The target is uroporphyrin-III methyltransferase from Bacteroidota.

Target sequence: MSNITLKRIYDHKKPDDTYRILVDRVWPRGLKKSEIFLDEWNREVTPSVKIRKWFDHQESRFKEFTKLYTEELKQKEEELNRLRSIAKTKKVTLLYGAKDPQINHAVILRDVLTKLI

Starting nanobody (VHH), numbered sequentially along the chain: EVQLVESGGGVVQPGGSLRLSCAASGFTVDDYIMYWYRQAAGIERELIASIAIDGRINYVDSVKGRFTISRDNSENTMYLQMNSLRAEDTGLYYCAALVPPPGRPAVQVEYWGQGTLVTVSS

The two are predicted to dock like this:
Amino acid sequence: MSNITLKRIYDHKKPDDTYRILVDRVWPRGLKKSEIFLDEWNREVTPSVKIRKWFDHQESRFKEFTKLYTEELKQKEEELNRLRSIAKTKKVTLLYGAKDPQINHAVILRDVLTKLI
Amino acid sequence: EVQLVESGGGVVQPGGSLRLSCAASGFTVDDYIMYWYRQAAGIERELIASIAIDGRINYVDSVKGRFTISRDNSENTMYLQMNSLRAEDTGLYYCAALVPPPGRPAVQVEYWGQGTLVTVSS
């Protein structure tokens, strides 16, 4: 938790002295790649299309979505460990497109990376 | 192996011109968005220009009208033509690209060159 923060990409386009990772599978709608700075775009650790579509940003589904996405991330441990290694030496910002700052996959990913869940 | 190598920096007088080159290997310059950044002493790197896959170009206001970004697929090289140079343009200039590392197509990481120094002084 100490070195990983979450920010919505639409409001945070410029460099900020953190290692900036976009963690959406699809490029955020309405953003030009030329307008934003990223150190990394990582689709490997994003939720599968299947569970993302099932979740459909519905708050009532978030607890089950958390279980499903966390299970998928167990198959991505090598990539998660790479991201954890970066976070040991740099501040990391996970950038996401979703409107709700609490009910989104980036919250789950941060918690998995910091081993809160 | 992905690499970017800048060249063409030097010392020029105000009002002068320089052309910077960014030679790429390990990817094709037309396939990914590419950027020019500059860094003056004691401050953060700033994005100054970018060129998208579809050829769309953006500049920051401070260089608009004076700098021109382009690329040449046959030489696998991006360029920055800098005209009407000013003292505030002094700095280390980097090219960058967001490109998949070998064997990891679902991840793109920003690669940087070593930089080329531009000094504008009278």

All structures and outcomes described here are computed predictions, and none has been tested experimentally.

## Mutant 1: L98R

As long as L98R is included, the binder is predicted to underperform the baseline, here the starting design. L98 in CDR3 rests against target L38, whereas the arginine mutant cannot be placed reliably on the target. A long, charged side chain probably suits this hydrophobic contact poorly, and L98 is retained.

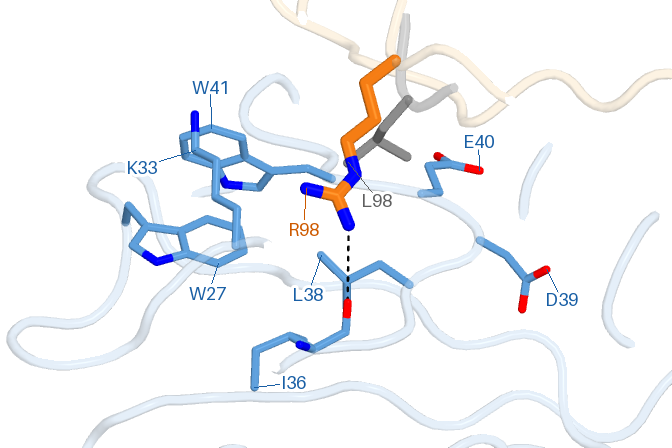
L98R is shown with the old side chain in gray, the new one in orange and target residues, including W27, L38 and W41, in blue. Throughout, dashed lines are the polar contacts of just the one model drawn; the text follows the consensus of the predictions, so the two can differ.

## Mutant 2: D30N and R104N

The mutant carrying D30N and R104N is predicted to bind worse and is set aside. D30 in CDR1 has no steady target contact, while R104 in CDR3 forms a salt bridge with target E79 despite lying near the positive target R82. Losing that bridge is a plausible cost, but the mutant's binding mode is uncertain and neither replacement is tested alone.

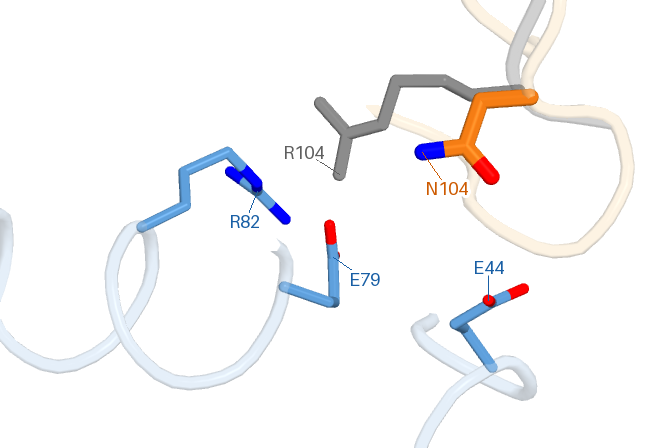
R104N is shown with target E44, E79 and R82.

## Mutant 3: R56D and A106D

Modeled together, R56D and A106D appear to impair binding, and neither is kept. R56 in CDR2 only grazes target K32. A106 in CDR3 shares a backbone hydrogen bond with target R43 and lies against target R43 and E44. Aspartate there might be repelled by the glutamate, although no dependable complex emerges and R56D may also contribute.

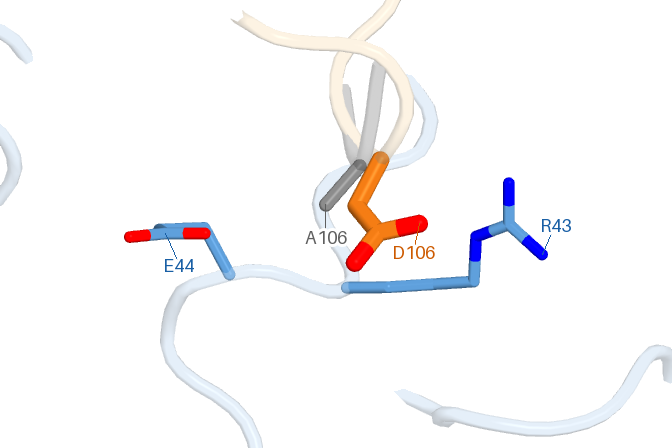
A106D is shown with target R43 and E44.

## Mutant 4: P105L

After P105L, the modeled interface is plausibly less stable, so proline stays. P105 in CDR3 hydrogen-bonds to target R43 through its backbone, and the mutant has no well-defined placement. The proline ring may hold the loop in a shape that leucine does not maintain.

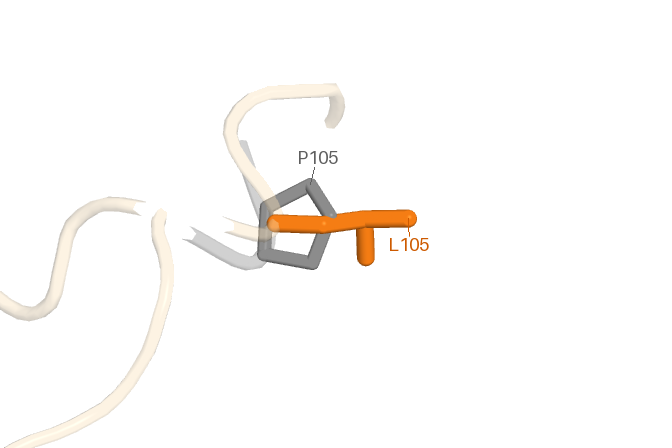
P105L is shown with no target residue close enough to be drawn.

## Mutant 5: I53D

Comparing I53D with the baseline, the predicted advantage in binding goes to the mutant. I53 in CDR2 has no consistent partner, whereas D53 forms a salt bridge with target K33. The gain may come from this charge pairing, from removing an unused hydrophobic side chain, or from both. I53D enters the baseline.

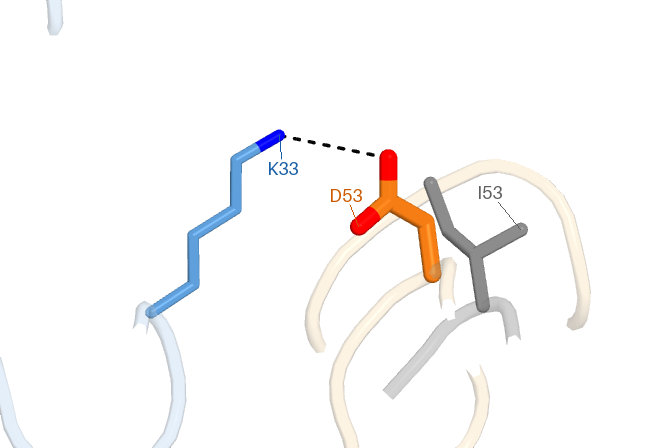
I53D is shown with target K33.

## Mutant 6: S50R and R104K

With S50R and R104K, predicted affinity declines sharply from the baseline, which stays unchanged. S50 in CDR2 sits against target S34 and hydrogen-bonds to its backbone, while binder R104 pairs with target E79 and leans on target R82. The mutant finds no convincing bound arrangement. Arginine may be too large for position 50, but its effect cannot be separated from that of R104K.

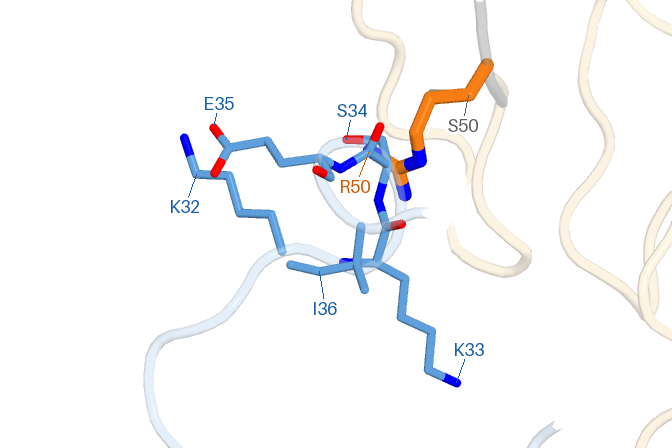
S50R, laid onto the earlier design's pose, is shown with target K32 through I36.

## Mutant 7: N58D

With N58D included, the binder is expected to outbind the baseline, and the replacement is carried forward. N58 in CDR2 contacts target S34, and D58 keeps that contact while also reaching target E35. Because the added neighbor is itself acidic, the contacts do not readily explain the gain.

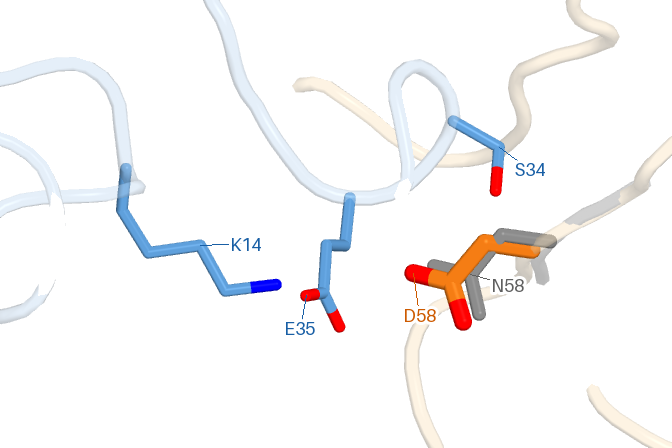
N58D is shown with target K14, S34 and E35.

## Mutant 8: I57V

The I57V mutant is computed to bind worse, and isoleucine is retained. The replacement shortens a CDR2 side chain by one carbon. Both residues only brush target S34, so the contacts offer no clear cause.

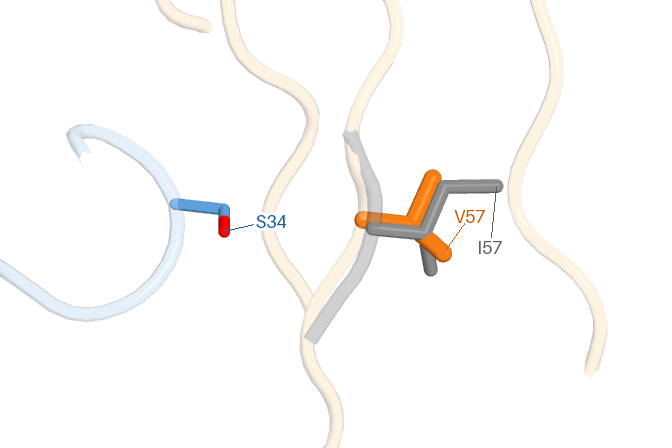
I57V is shown with target S34.

## Mutant 9: E110L

When modeled, E110L appears to enhance binding, and it joins the baseline. E110 in CDR3 lies against target F37 and D39 and shares a backbone hydrogen bond with D39, bringing two negative charges close together. Leucine preserves the packing and the bond without the charge, so relief of repulsion is the likely benefit.

Elsewhere, binder D53 gains packing against target K33 as binder A52 loses it, and binder A106 adds a backbone hydrogen bond with target E44.

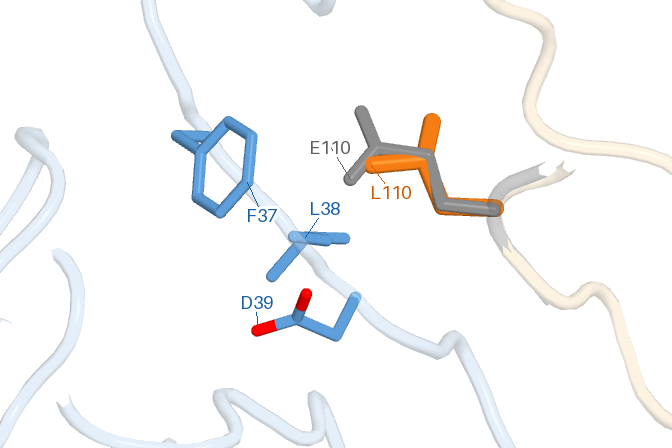
E110L is shown with target F37, L38 and D39.

## Mutant 10: I33W and L98N

After I33W and L98N, the computed interface is plausibly less stable, and both are dropped. I33 in CDR1 contacts target K33 and S34, but tryptophan keeps only K33. N98 gives up the leucine's contact with target L38 and scarcely reaches target K33. Binder D53 also loses its packing and salt bridge with that lysine, and binder R56 is no longer near target K32. Added bulk at 33, lost hydrophobicity at 98, or both could be responsible.

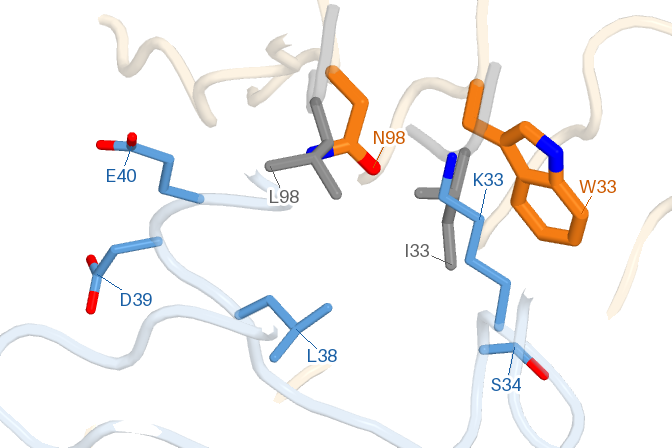
I33W and L98N are shown with target K33, S34, L38, D39 and E40.

## Mutant 11: I33P

Between I33P and the baseline, predicted binding favors the baseline, so I33 remains. Isoleucine lies against target K33 and S34, whereas proline makes no lasting contact. This single replacement suggests that the packing matters, although proline could also distort CDR1.

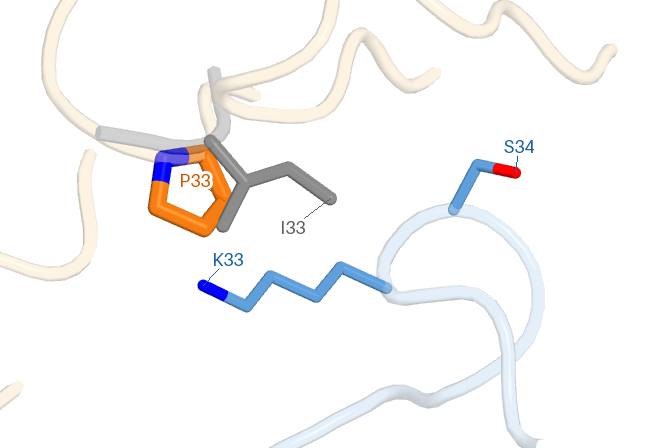
I33P is shown with target K33 and S34.

## Mutant 12: Q108M

For Q108M, predicted affinity shows little departure from the baseline, and the replacement is not adopted. At this CDR3 position, glutamine and methionine both rest on target W41 and share a backbone hydrogen bond with it, suggesting that the side-chain amide is dispensable. Binder D58 comes near the like-charged target E35 and binder D53 loses packing on target K33, without evident net cost.

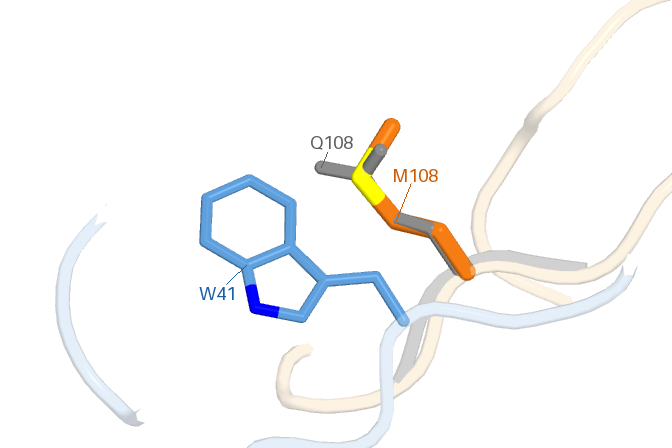
Q108M is shown with target W41.

## Mutant 13: Y35R

As long as it carries Y35R, the binder is expected to underperform the baseline, so tyrosine is kept. Y35 in CDR1 lightly touches target K33 and I36. Arginine gains a hydrogen bond to the I36 backbone, but binder A106 loses its backbone bond with target E44. The new bond may not repay the loss of the ring or the introduction of positive charge near a lysine.

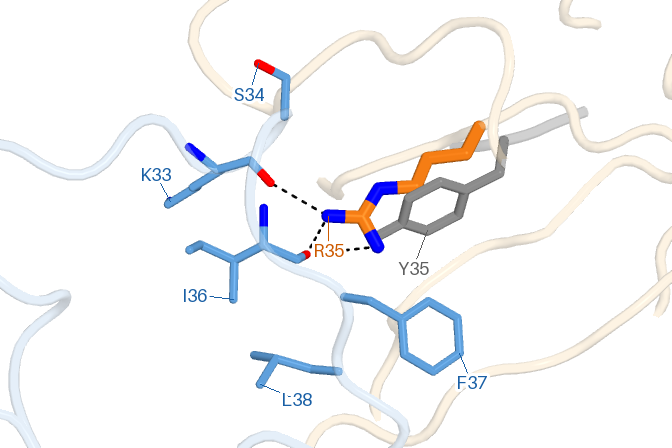
Y35R is shown with target K33, S34, I36, F37 and L38.

## Mutant 14: Q108L

The Q108L mutant is predicted to bind about as well as the baseline, which keeps Q108. Leucine preserves both the packing and the backbone hydrogen bond with target W41, as methionine does, pointing to a tolerant position. Elsewhere, binder D58 again approaches target E35, and binder A106 loses its backbone bond with target E44.

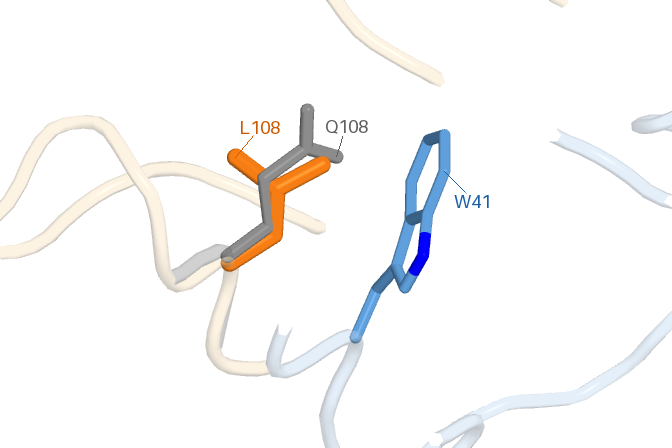
Q108L is shown with target W41.

## Mutant 15: D53H

In the model, D53H appears to leave binding essentially unaffected, and D53 stays. Histidine loses the salt bridge and packing with target K33, and binder L98 loses its contact with target L38. However, binder D58 gains a salt bridge with target K32, binder R56 is no longer close to that lysine, and framework W112 of the binder meets target F37. These shifts may compensate, so the K33 bridge does not seem indispensable.

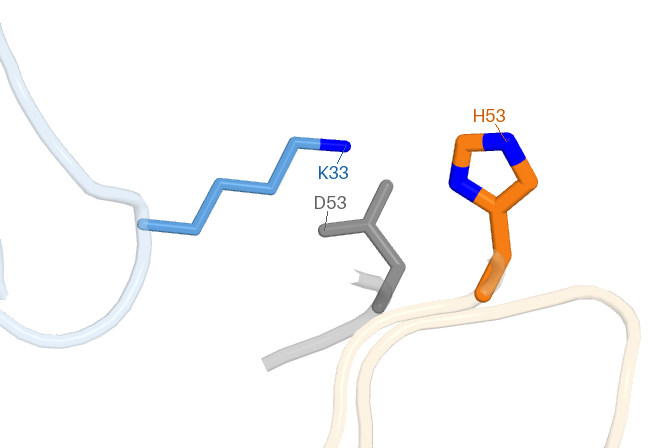
D53H is shown with target K33.

## Mutant 16: R56G and D58N

After R56G and D58N, the predicted interface is plausibly more stable, and this mutant becomes the baseline. R56 presses against the like-charged target K32, whereas glycine only skims target S34. D58N restores the starting asparagine, which keeps the packing on S34 but lacks the aspartate's hydrogen bond to it.

Binder Y35 now contacts target F37 and hydrogen-bonds to the backbone of target L38. The binder's framework L47 reaches target P15, while binder A106 loses its bond with target E44. Reduced repulsion or added flexibility may let the binder settle differently, but neither replacement can be credited alone.

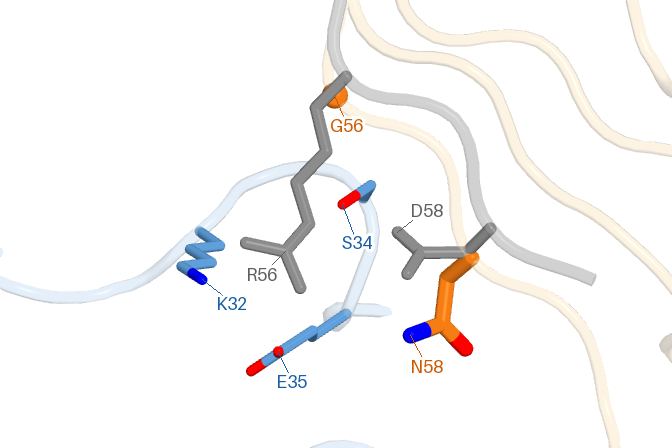
R56G and D58N are shown with target K32, S34 and E35.

## Mutant 17: V107T

V107T and the baseline roughly tie in predicted binding, and valine is retained. V107 in CDR3 lies against target E40 and N42. The similarly shaped threonine keeps the E40 contact and exchanges the N42 contact for a hydrogen bond to target E79, apparently an even trade.

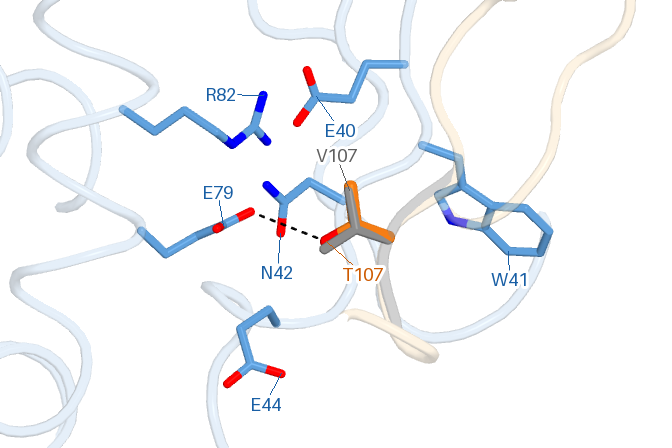
V107T is shown with target residues including E40, N42 and E79.

## Mutant 18: A52W

With A52W, computed affinity falls far below the baseline, and the replacement is rejected. A52 in CDR2 fits against target K33 and S34, and tryptophan extends this contact to target K32. However, binder Y35 loses its hydrogen bonds to the backbone of target I36 and L38, and binder L47 leaves target P15. The large ring probably wedges neighboring parts of the interface apart.

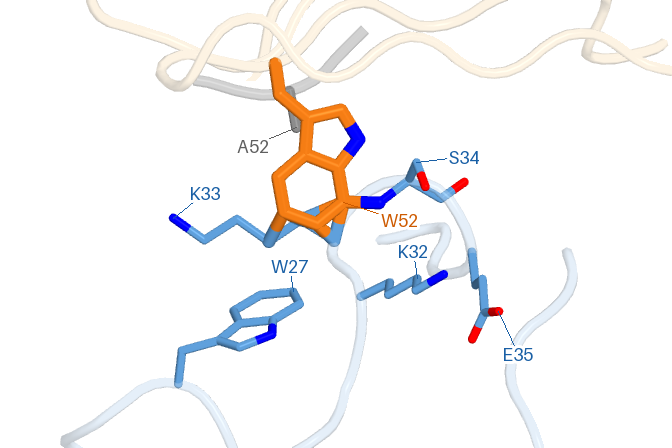
A52W is shown with target W27 and K32 through E35.

## Mutant 19: A52V and D54L

With A52V and D54L included, the binder is predicted to underperform the baseline, and neither is kept. Valine maintains the alanine's contacts with target K33 and S34. D54 in CDR2 marginally touches K33, while leucine has no steady partner. Binder Y35 again loses its bond to the target L38 backbone, consistent with crowding at position 52, though D54L may share responsibility.

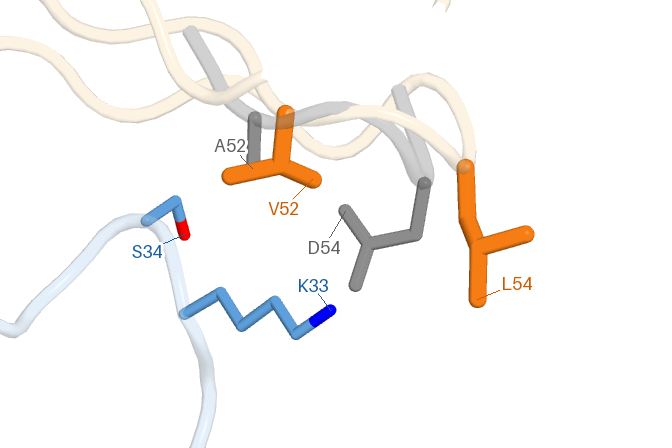
A52V and D54L are shown with target K33 and S34.

## Final design and target preferences

The best design overall is mutant 16, which differs from the start by I53D, R56G and E110L. It is predicted to bind far better than the starting nanobody, with a confidently modeled interface.

Final sequence: EVQLVESGGGVVQPGGSLRLSCAASGFTVDDYIMYWYRQAAGIERELIASIADDGGINYVDSVKGRFTISRDNSENTMYLQMNSLRAEDTGLYYCAALVPPPGRPAVQVLYWGQGTLVTVSS

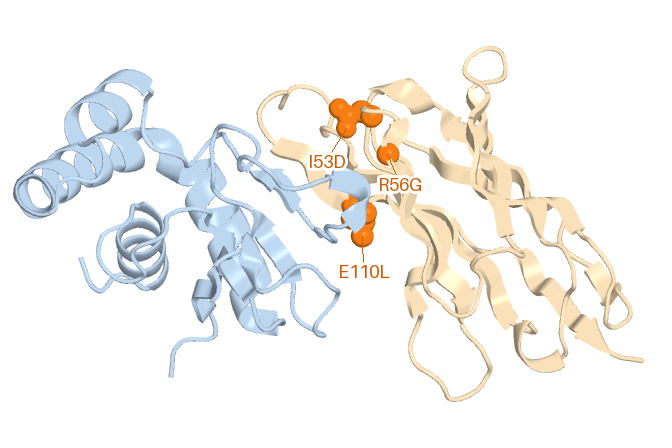
The whole final complex is shown with the target in pale blue, the binder in pale orange and the side chains that differ from the start as orange spheres.

The predictions favor a CDR3 that runs along target D39 to R43, anchored by backbone hydrogen bonds from binder positions 105, 106, 108 and 110. Leucine is preferred to glutamate at 110, beside target F37 and D39, and proline to leucine at 105. The best design also keeps hydrophobic L98 on target L38, a small A106, and R104 paired with target E79, although the last two are never varied alone. Position 107 accepts valine or threonine, and 108 accepts glutamine, methionine or leucine.

Across target K32 to L38, the predictions favor binder I33 for packing, Y35 for hydrogen bonds to the target backbone, and small residues at 52 and probably 50. Aspartate is preferred to isoleucine at 53, with histidine doing about as well as aspartate, and isoleucine is preferred to valine at 57. Glycine at 56 is supported only together with N58, while D58 is favored when R56 is present.

The features to avoid are bulk at binder position 52, proline at 33, arginine at 35 or 98, and probably like charges facing target D39 or K32.